Q: What are the two sequences?

A: The target is an FHA domain-containing protein from Planctomycetota: MFRLASRYVGLTAMNLRSMMPQHESFMLWVDAVGGFWVCLADEVTLGQPVCRGTVDVPILGDISSRHARIRRDGEAYLIEAIRDVHVNGRPVERVASLTDGSRVALGQSVRLAFRRPHPLSATARLDIVSHHHTQPSSDAVLLMADSCILGPDPRSHVVCRDWKQEVILYRHDGSLHCRTTGSLEIDGVCHQRHGQMTRSSHVVGNGFSLSLEEIKP

The starting design is a 65-residue minibinder: DDDDDDDDDEFNLKSDSEVIDRLVDLYFDWHDAGGDDEQFEKLIEKRDRLYARLRRRRRRRRRRR

Structure prediction before any mutation:
Amino acid sequence: MFRLASRYVGLTAMNLRSMMPQHESFMLWVDAVGGFWVCLADEVTLGQPVCRGTVDVPILGDISSRHARIRRDGEAYLIEAIRDVHVNGRPVERVASLTDGSRVALGQSVRLAFRRPHPLSATARLDIVSHHHTQPSSDAVLLMADSCILGPDPRSHVVCRDWKQEVILYRHDGSLHCRTTGSLEIDGVCHQRHGQMTRSSHVVGNGFSLSLEEIKP
Amino acid sequence: DDDDDDDDDEFNLKSDSEVIDRLVDLYFDWHDAGGDDEQFEKLIEKRDRLYARLRRRRRRRRRRR
């Protein structure tokens, strides 16, 4: 057991992320609502885009290529300052907690709002509230834990006011799944209530549509 | 309600995926029943119990040979 744990530490988040960076993030396009950068890893770096994709969430702005790291541990979120970071107006020496409503400043001008919209899910949302953008551009970044809730409920991670039902994206046996009330089509195949997706799937249901797209760093 | 029996949940929940599936089911059951805030808090408590049990099972398996 201890020897296996040691070997898996060698294959853990750093190696697996390096081996499968394209499988850890995707764009979620929600029809008539927006586009969302989804991160599946429990640790993500934020920084200026670089040619050799070592930044998990590239933000085009006056920040370093490795500026901060956000980590999820269970329900708790921490931000590590690699460069100049402020949380709620206070400088971060090494690490600070992020809670629902935390304001994050990266360097001089990049400003983020951190949200934990739904108490049933550890998934968090980062909105860039300054004029900056991710590359590719998105309306927000979702730090996805086990599940992501979309729908008309204001506590949804993606609020879809005109939808008549809730939709949950969730992880199951190493894959992504979609659940709703009633039927849905995933890549042209009809399902009742739920089905498996890929990072390029198109999902259509009663009054909703969404698609996933792999992100190339 | 009905068979919200913790024993059945423990019997069937051996992995993270099974816990996630159960929580998704409970969320939709809550939503379909009208989305009552008091029942939502009970759902949060059940989620916390399910994850706590899963973490204990992982620690016990790690000690087994």

All structures and effects here come from computation, not from experiment.

Q: Where does the binder sit?

A: Its first helix lies across target strands bearing I149, I168, Y170, H172 and R179. Its second helix meets the target loop containing H118, P119 and L120, and reaches E75 and D146. Every residue we name above position 65 is the target's, and the rest are the binder's. Each step modifies the incumbent, the best design so far.

Q: In the first helix, I20 rests against D146 and Y170, and F28 against E166, I168, R179 and T180. Is I20F/F28W predicted to bind better, worse or the same?

A: Worse, so the starting design stays. The variant has no reliable pose. Both substitutions add bulk at occupied sites, so crowding is plausible, but either could be responsible.

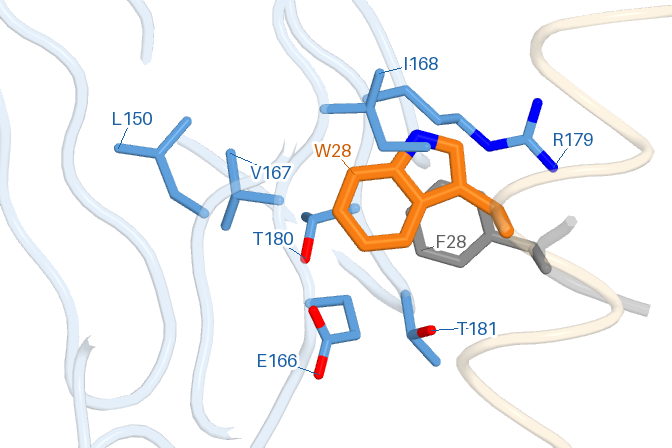
F28W overlaid on the earlier pose near E166, I168, R179 and T180, with the old side chain gray, the new one orange and target residues blue. In every panel, a dashed line is a polar contact in that particular model; only those that persist from model to model count as bonds in the text.

Q: S17, in the first helix, touches H172 and D173 and hydrogen-bonds to D173. Should I worry about S17N?

A: No, it should enhance binding, and it becomes the incumbent. N17 still touches H172 and bonds to both the backbone and side chain of D173. Its longer amide may reach these partners more comfortably, though the contacts are too similar to establish why.

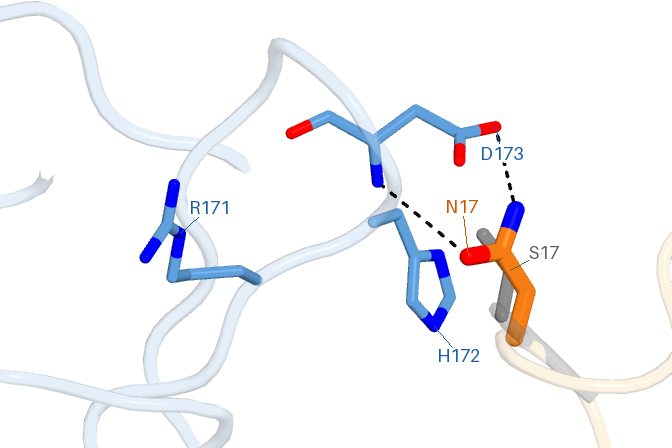
S17N beside R171, H172 and D173.

Q: Does N17Y/F28Y, replacing that asparagine and the ring lying on I168 and R179, give better predicted affinity?

A: No, much poorer, and it is dropped. No dependable pose emerges. Tyrosine might be too large for the polar site at 17, or its hydroxyl might fit badly at 28.

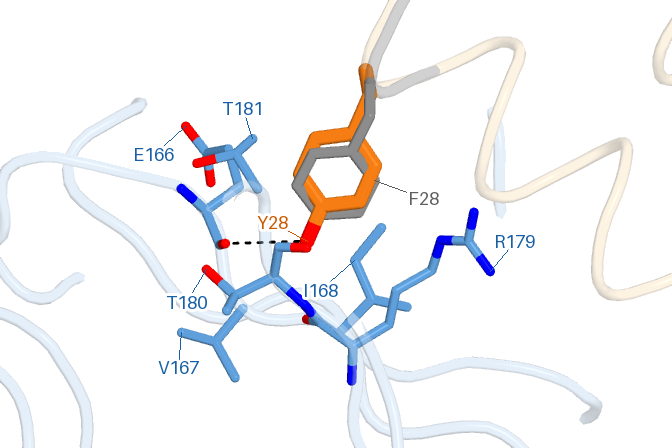
F28Y near E166, I168, R179 and T180.

Q: In the second helix, D37 has no lasting contact, while F40 lies on H118, P119 and L120. How does D37E/F40L compare with the incumbent?

A: It is predicted to bind better, and both substitutions carry forward. E37 forms a salt bridge with R155, plausibly thanks to its extra methylene. L40 keeps P119 and L120, while the binder's W30 gains contact with H118 and D153, and R47 settles against E75. The two substitutions' shares cannot be separated.

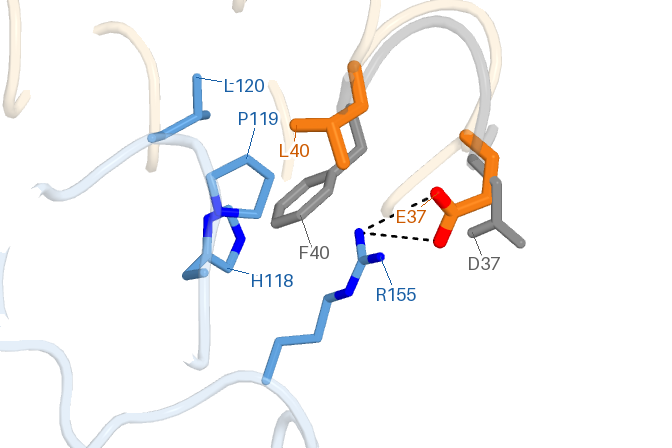
D37E/F40L near H118, P119, L120 and R155, with the old binder overlaid on the new pose.

Q: R62, near the end of the second helix, makes no stable target contact. Is R62A a concern?

A: No, it seems to leave predicted binding alone, and the incumbent stands. A62 makes no stable contact either, consistent with a position outside the interface.

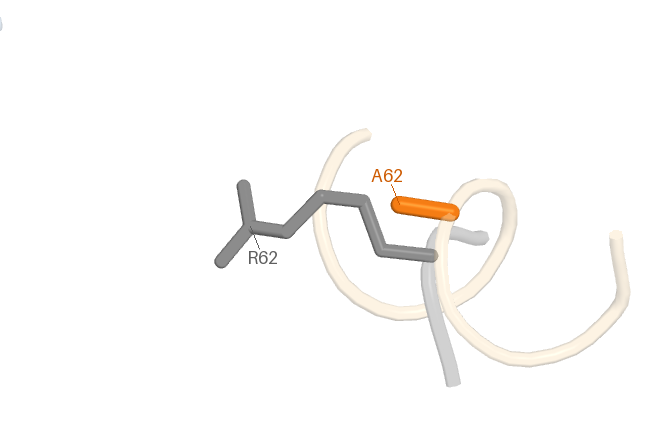
R62A, with no target residue close enough to show.

Q: On the same helix, L54 grazes D146 and R58 forms a salt bridge with it. Does L54I/R58A raise the expected affinity?

A: No, it falls sharply, so neither is kept. The pose becomes uncertain. Alanine cannot pair with D146, and the β-branched isoleucine suits a helix less well than leucine, so either may contribute.

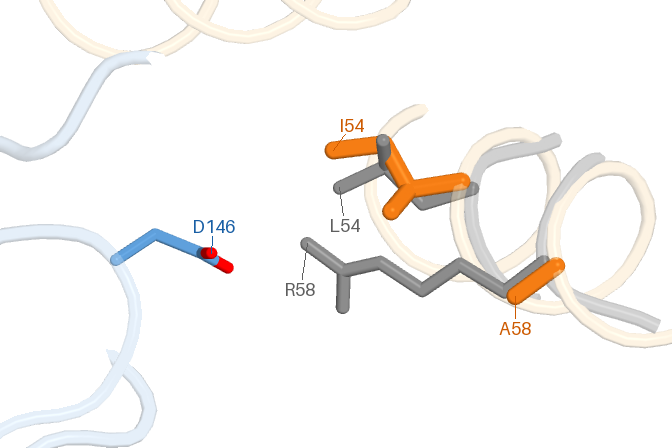
L54I/R58A near D146, overlaid on the earlier pose.

Q: W30, in the first helix, covers H118, L120 and D153, and E37 pairs with R155. Is W30S/E37S better, worse or the same?

A: Far worse in the prediction, and it is discarded without a credible pose. The serines remove a broad aromatic surface and a negative charge together, probably leaving this edge of the interface with little support.

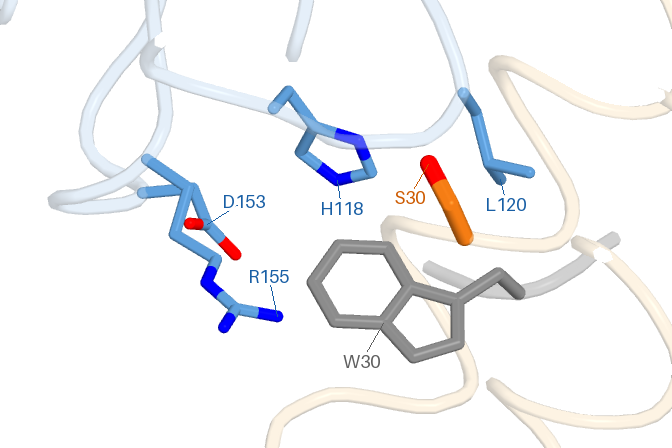
W30S overlaid on the earlier pose near H118, L120, D153 and R155.

Q: L43, in the second helix, leans on L120. Could L43N harm binding?

A: It should actually improve it, and it becomes the incumbent. N43 still touches L120. Trading a hydrophobic side chain for a polar one beside a leucine is not an obvious gain, and the contacts offer no explanation.

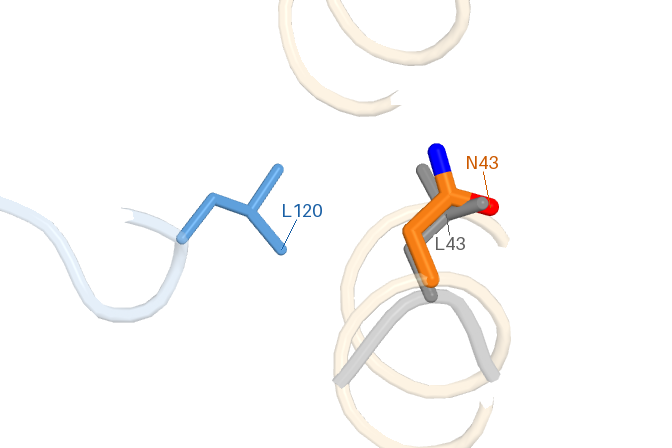
L43N beside L120.

Q: E37 still has its salt bridge to R155. Does E37L give better computed affinity?

A: No, much poorer, so glutamate stays. L37 finds no lasting partner, and a new contact between W30 and R155 does not compensate. Since the shorter aspartate also made no steady contact, this position seems to need both negative charge and reach.

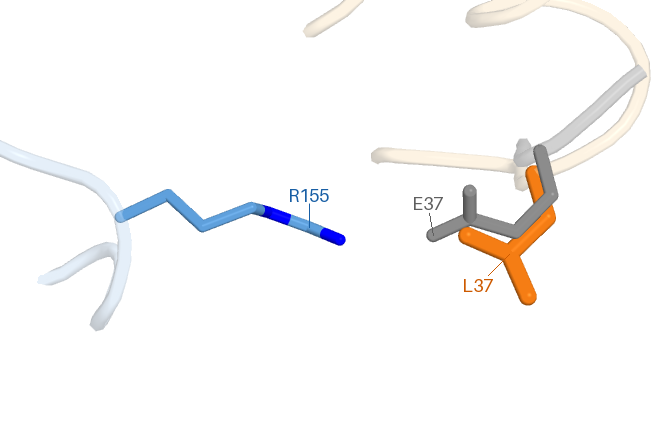
E37L near R155.

Q: L40 sits against P119 and L120. Where does L40N stand relative to the incumbent?

A: Predicted binding is far worse, and leucine remains. N40 loses the loop, and the E37–R155 bridge, the W30–D153 contact and a backbone hydrogen bond from N17 to H172 also disappear. The binder's Y27 and Y51 gain contacts with L120, suggesting a shifted fit. Phenylalanine and leucine both engage the loop, so a nonpolar side chain probably helps seat it.

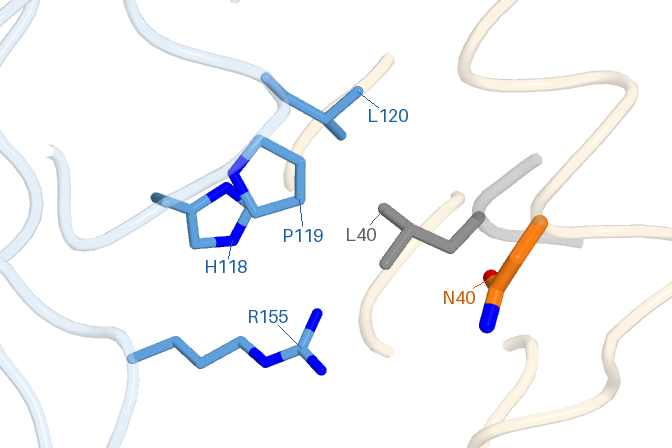
L40N near H118, P119, L120 and R155.

Q: R47, midway along the second helix, pairs with E75, touches L120 and hydrogen-bonds to the P119 backbone, though it lies near the positive R116. Should R47E worry me?

A: Yes, binding is predicted to worsen greatly, and R47 stays. No trustworthy pose remains. Glutamate would face the like charge of E75 and cannot donate the hydrogen bond, which apparently outweighs any attraction to R116.

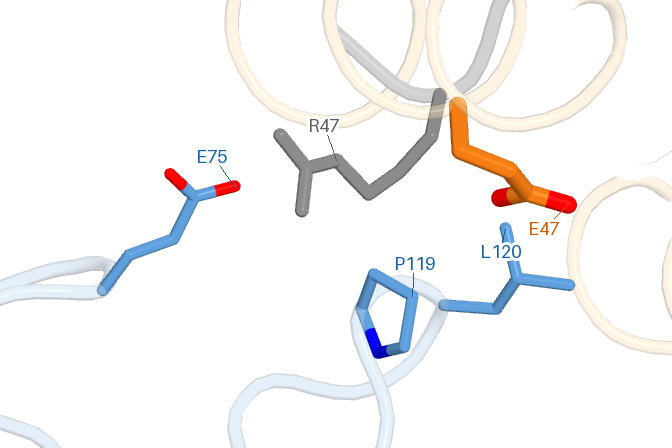
R47E near E75, P119 and L120.

Q: H31, late in the first helix, touches E166, while G35, in the connecting loop, has no steady contact. Does H31K/G35K improve the modelled affinity?

A: Yes, and both lysines join the incumbent. K31 forms a salt bridge with E166, and K35 bridges to both D153 and E166, although Y27 loses its hydrogen bond to E166. Long, positive side chains seem to suit this acidic patch, but neither is tested alone.

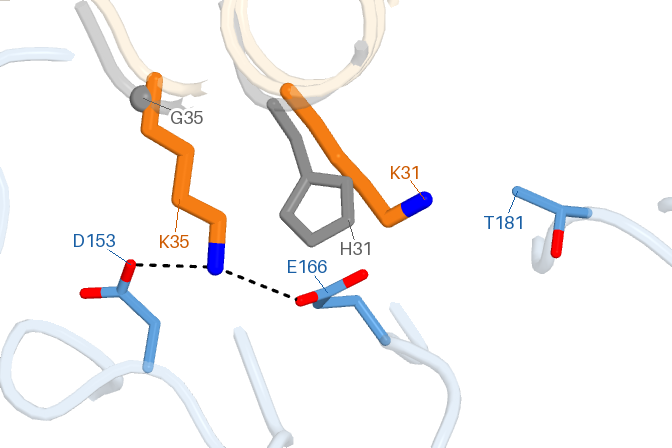
H31K/G35K near D153, E166 and T181.

Q: F28 now lies on I168, R179, T180 and T181, and R47 retains its partners E75, P119 and L120. Is F28K/R47Y better, worse or the same?

A: Far worse by prediction, with no convincing pose, so it is set aside. Lysine would replace a flat ring with a positive charge beside R179, and tyrosine cannot form the salt bridge to E75. Either change could account for the decline.

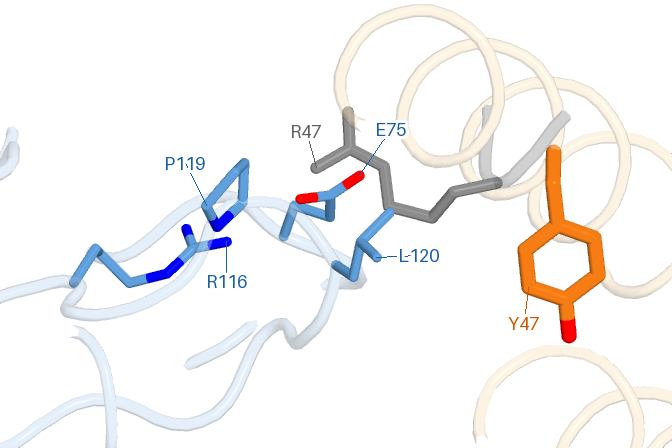
R47Y overlaid on the earlier pose near E75, R116, P119 and L120.

Q: L13, in the loop before the first helix, has no persistent contact. Is there a risk in L13Q?

A: No, predicted binding is about unchanged, and it is not adopted. Q13 does hydrogen-bond to D173, but a bond from a presumably exposed loop may offer little over bonding to water.

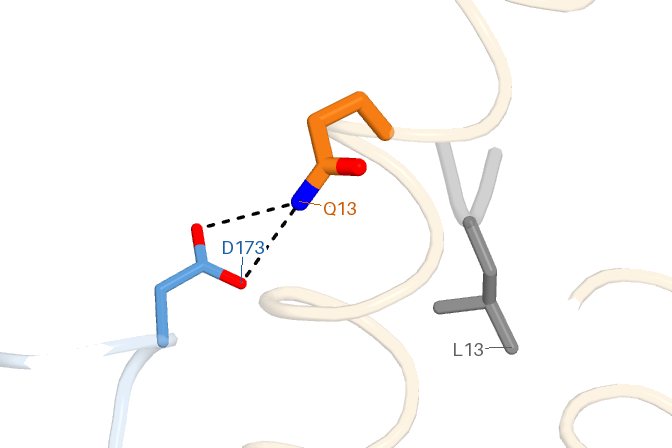
L13Q near D173, with the old binder overlaid on the new pose.

Q: I20 still rests on D146 and Y170. Does I20T give higher predicted affinity?

A: No, lower, so isoleucine stays. T20 touches the same pair. The binder's L23 gains contact with D146, and Y51 swaps a hydrogen bond to the A122 backbone for one to D146. The smaller, more polar threonine probably covers Y170 less well.

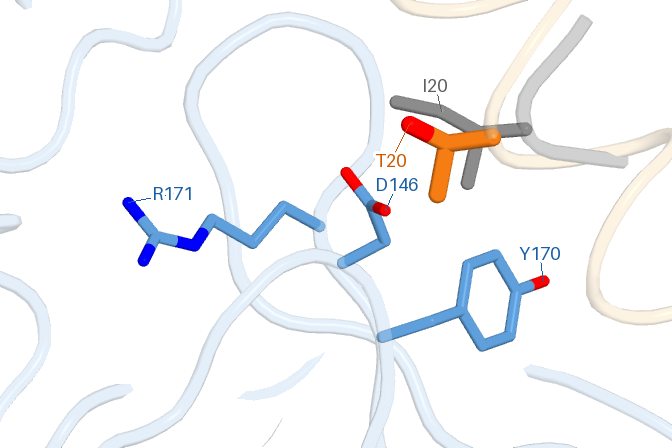
I20T near D146, Y170 and R171.

Q: In the second helix, R55 forms a salt bridge with D73, and R62 remains free of stable contacts. How does R55M/R62A compare?

A: It is predicted to bind better and becomes the incumbent. M55 lies against G74, Y51 bonds to the backbone of G74 instead of A122, Y27 touches L120, and K31 reaches T181. N43 loses L120, and R47 loses its bond to P119. R62A was neutral earlier, so R55M is the likelier cause, perhaps because methionine lets the helix settle against the G74 loop.

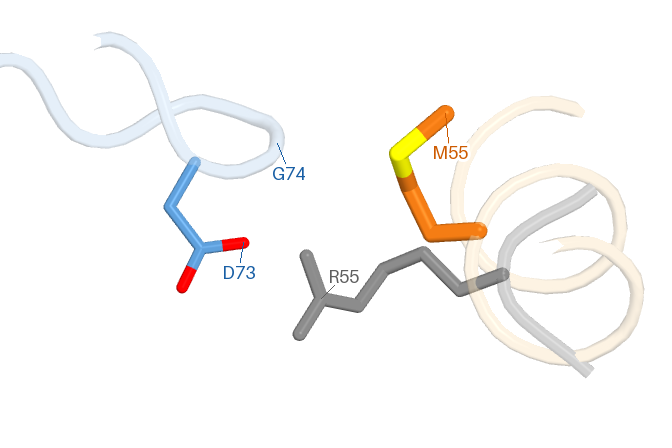
R55M beside D73 and G74.

Q: Which design comes out best overall?

A: The one combining S17N/H31K/G35K/D37E/F40L/L43N/R55M/R62A. It has a confidently modelled interface and is predicted to bind far better than the start: DDDDDDDDDEFNLKSDNEVIDRLVDLYFDWKDAGKDEEQLEKNIEKRDRLYARLMRRRRRRARRR

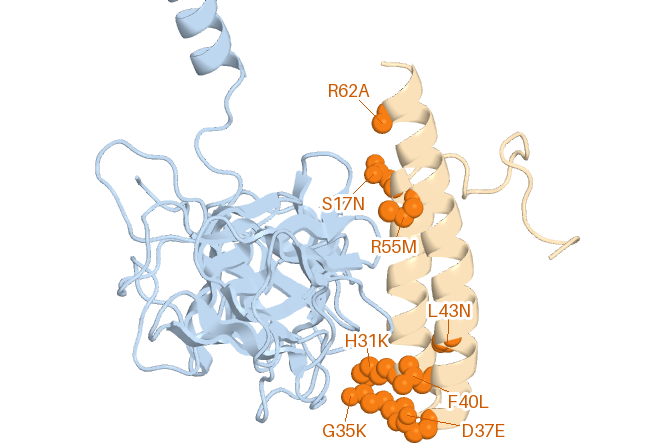
The final complex, with the target pale blue, the binder pale orange and side chains that differ from the start as orange spheres.

Q: What does this target want from a binder?

A: The predictions favor a nonpolar core with well-matched polar partners around it. In the best design, I20, V24, Y27 and F28 cover the strands around I168 and Y170, while W30 and L40 meet the loop from H118 to L120. V24 and Y27 are never varied, so their importance rests on contacts alone.

Around that core, the predictions favor asparagine at 17 for D173, glutamate at 37 for R155, lysines at 31 and 35 for the E166 and D153 patch, and arginine at 47 for E75. D21 bonds to H172, D25 pairs with R179, and R58 with D146. Methionine appears to suit 55, and asparagine is favored at 43 for unclear reasons, while 13 and 62 seem tolerant.

They argue against small polar residues at 20 and 40, losing the charge at 37, and reversing it at 47. Replacing F28, W30 or R58, or putting aromatics at 17 or 20, also looks risky, though that evidence comes only from paired substitutions.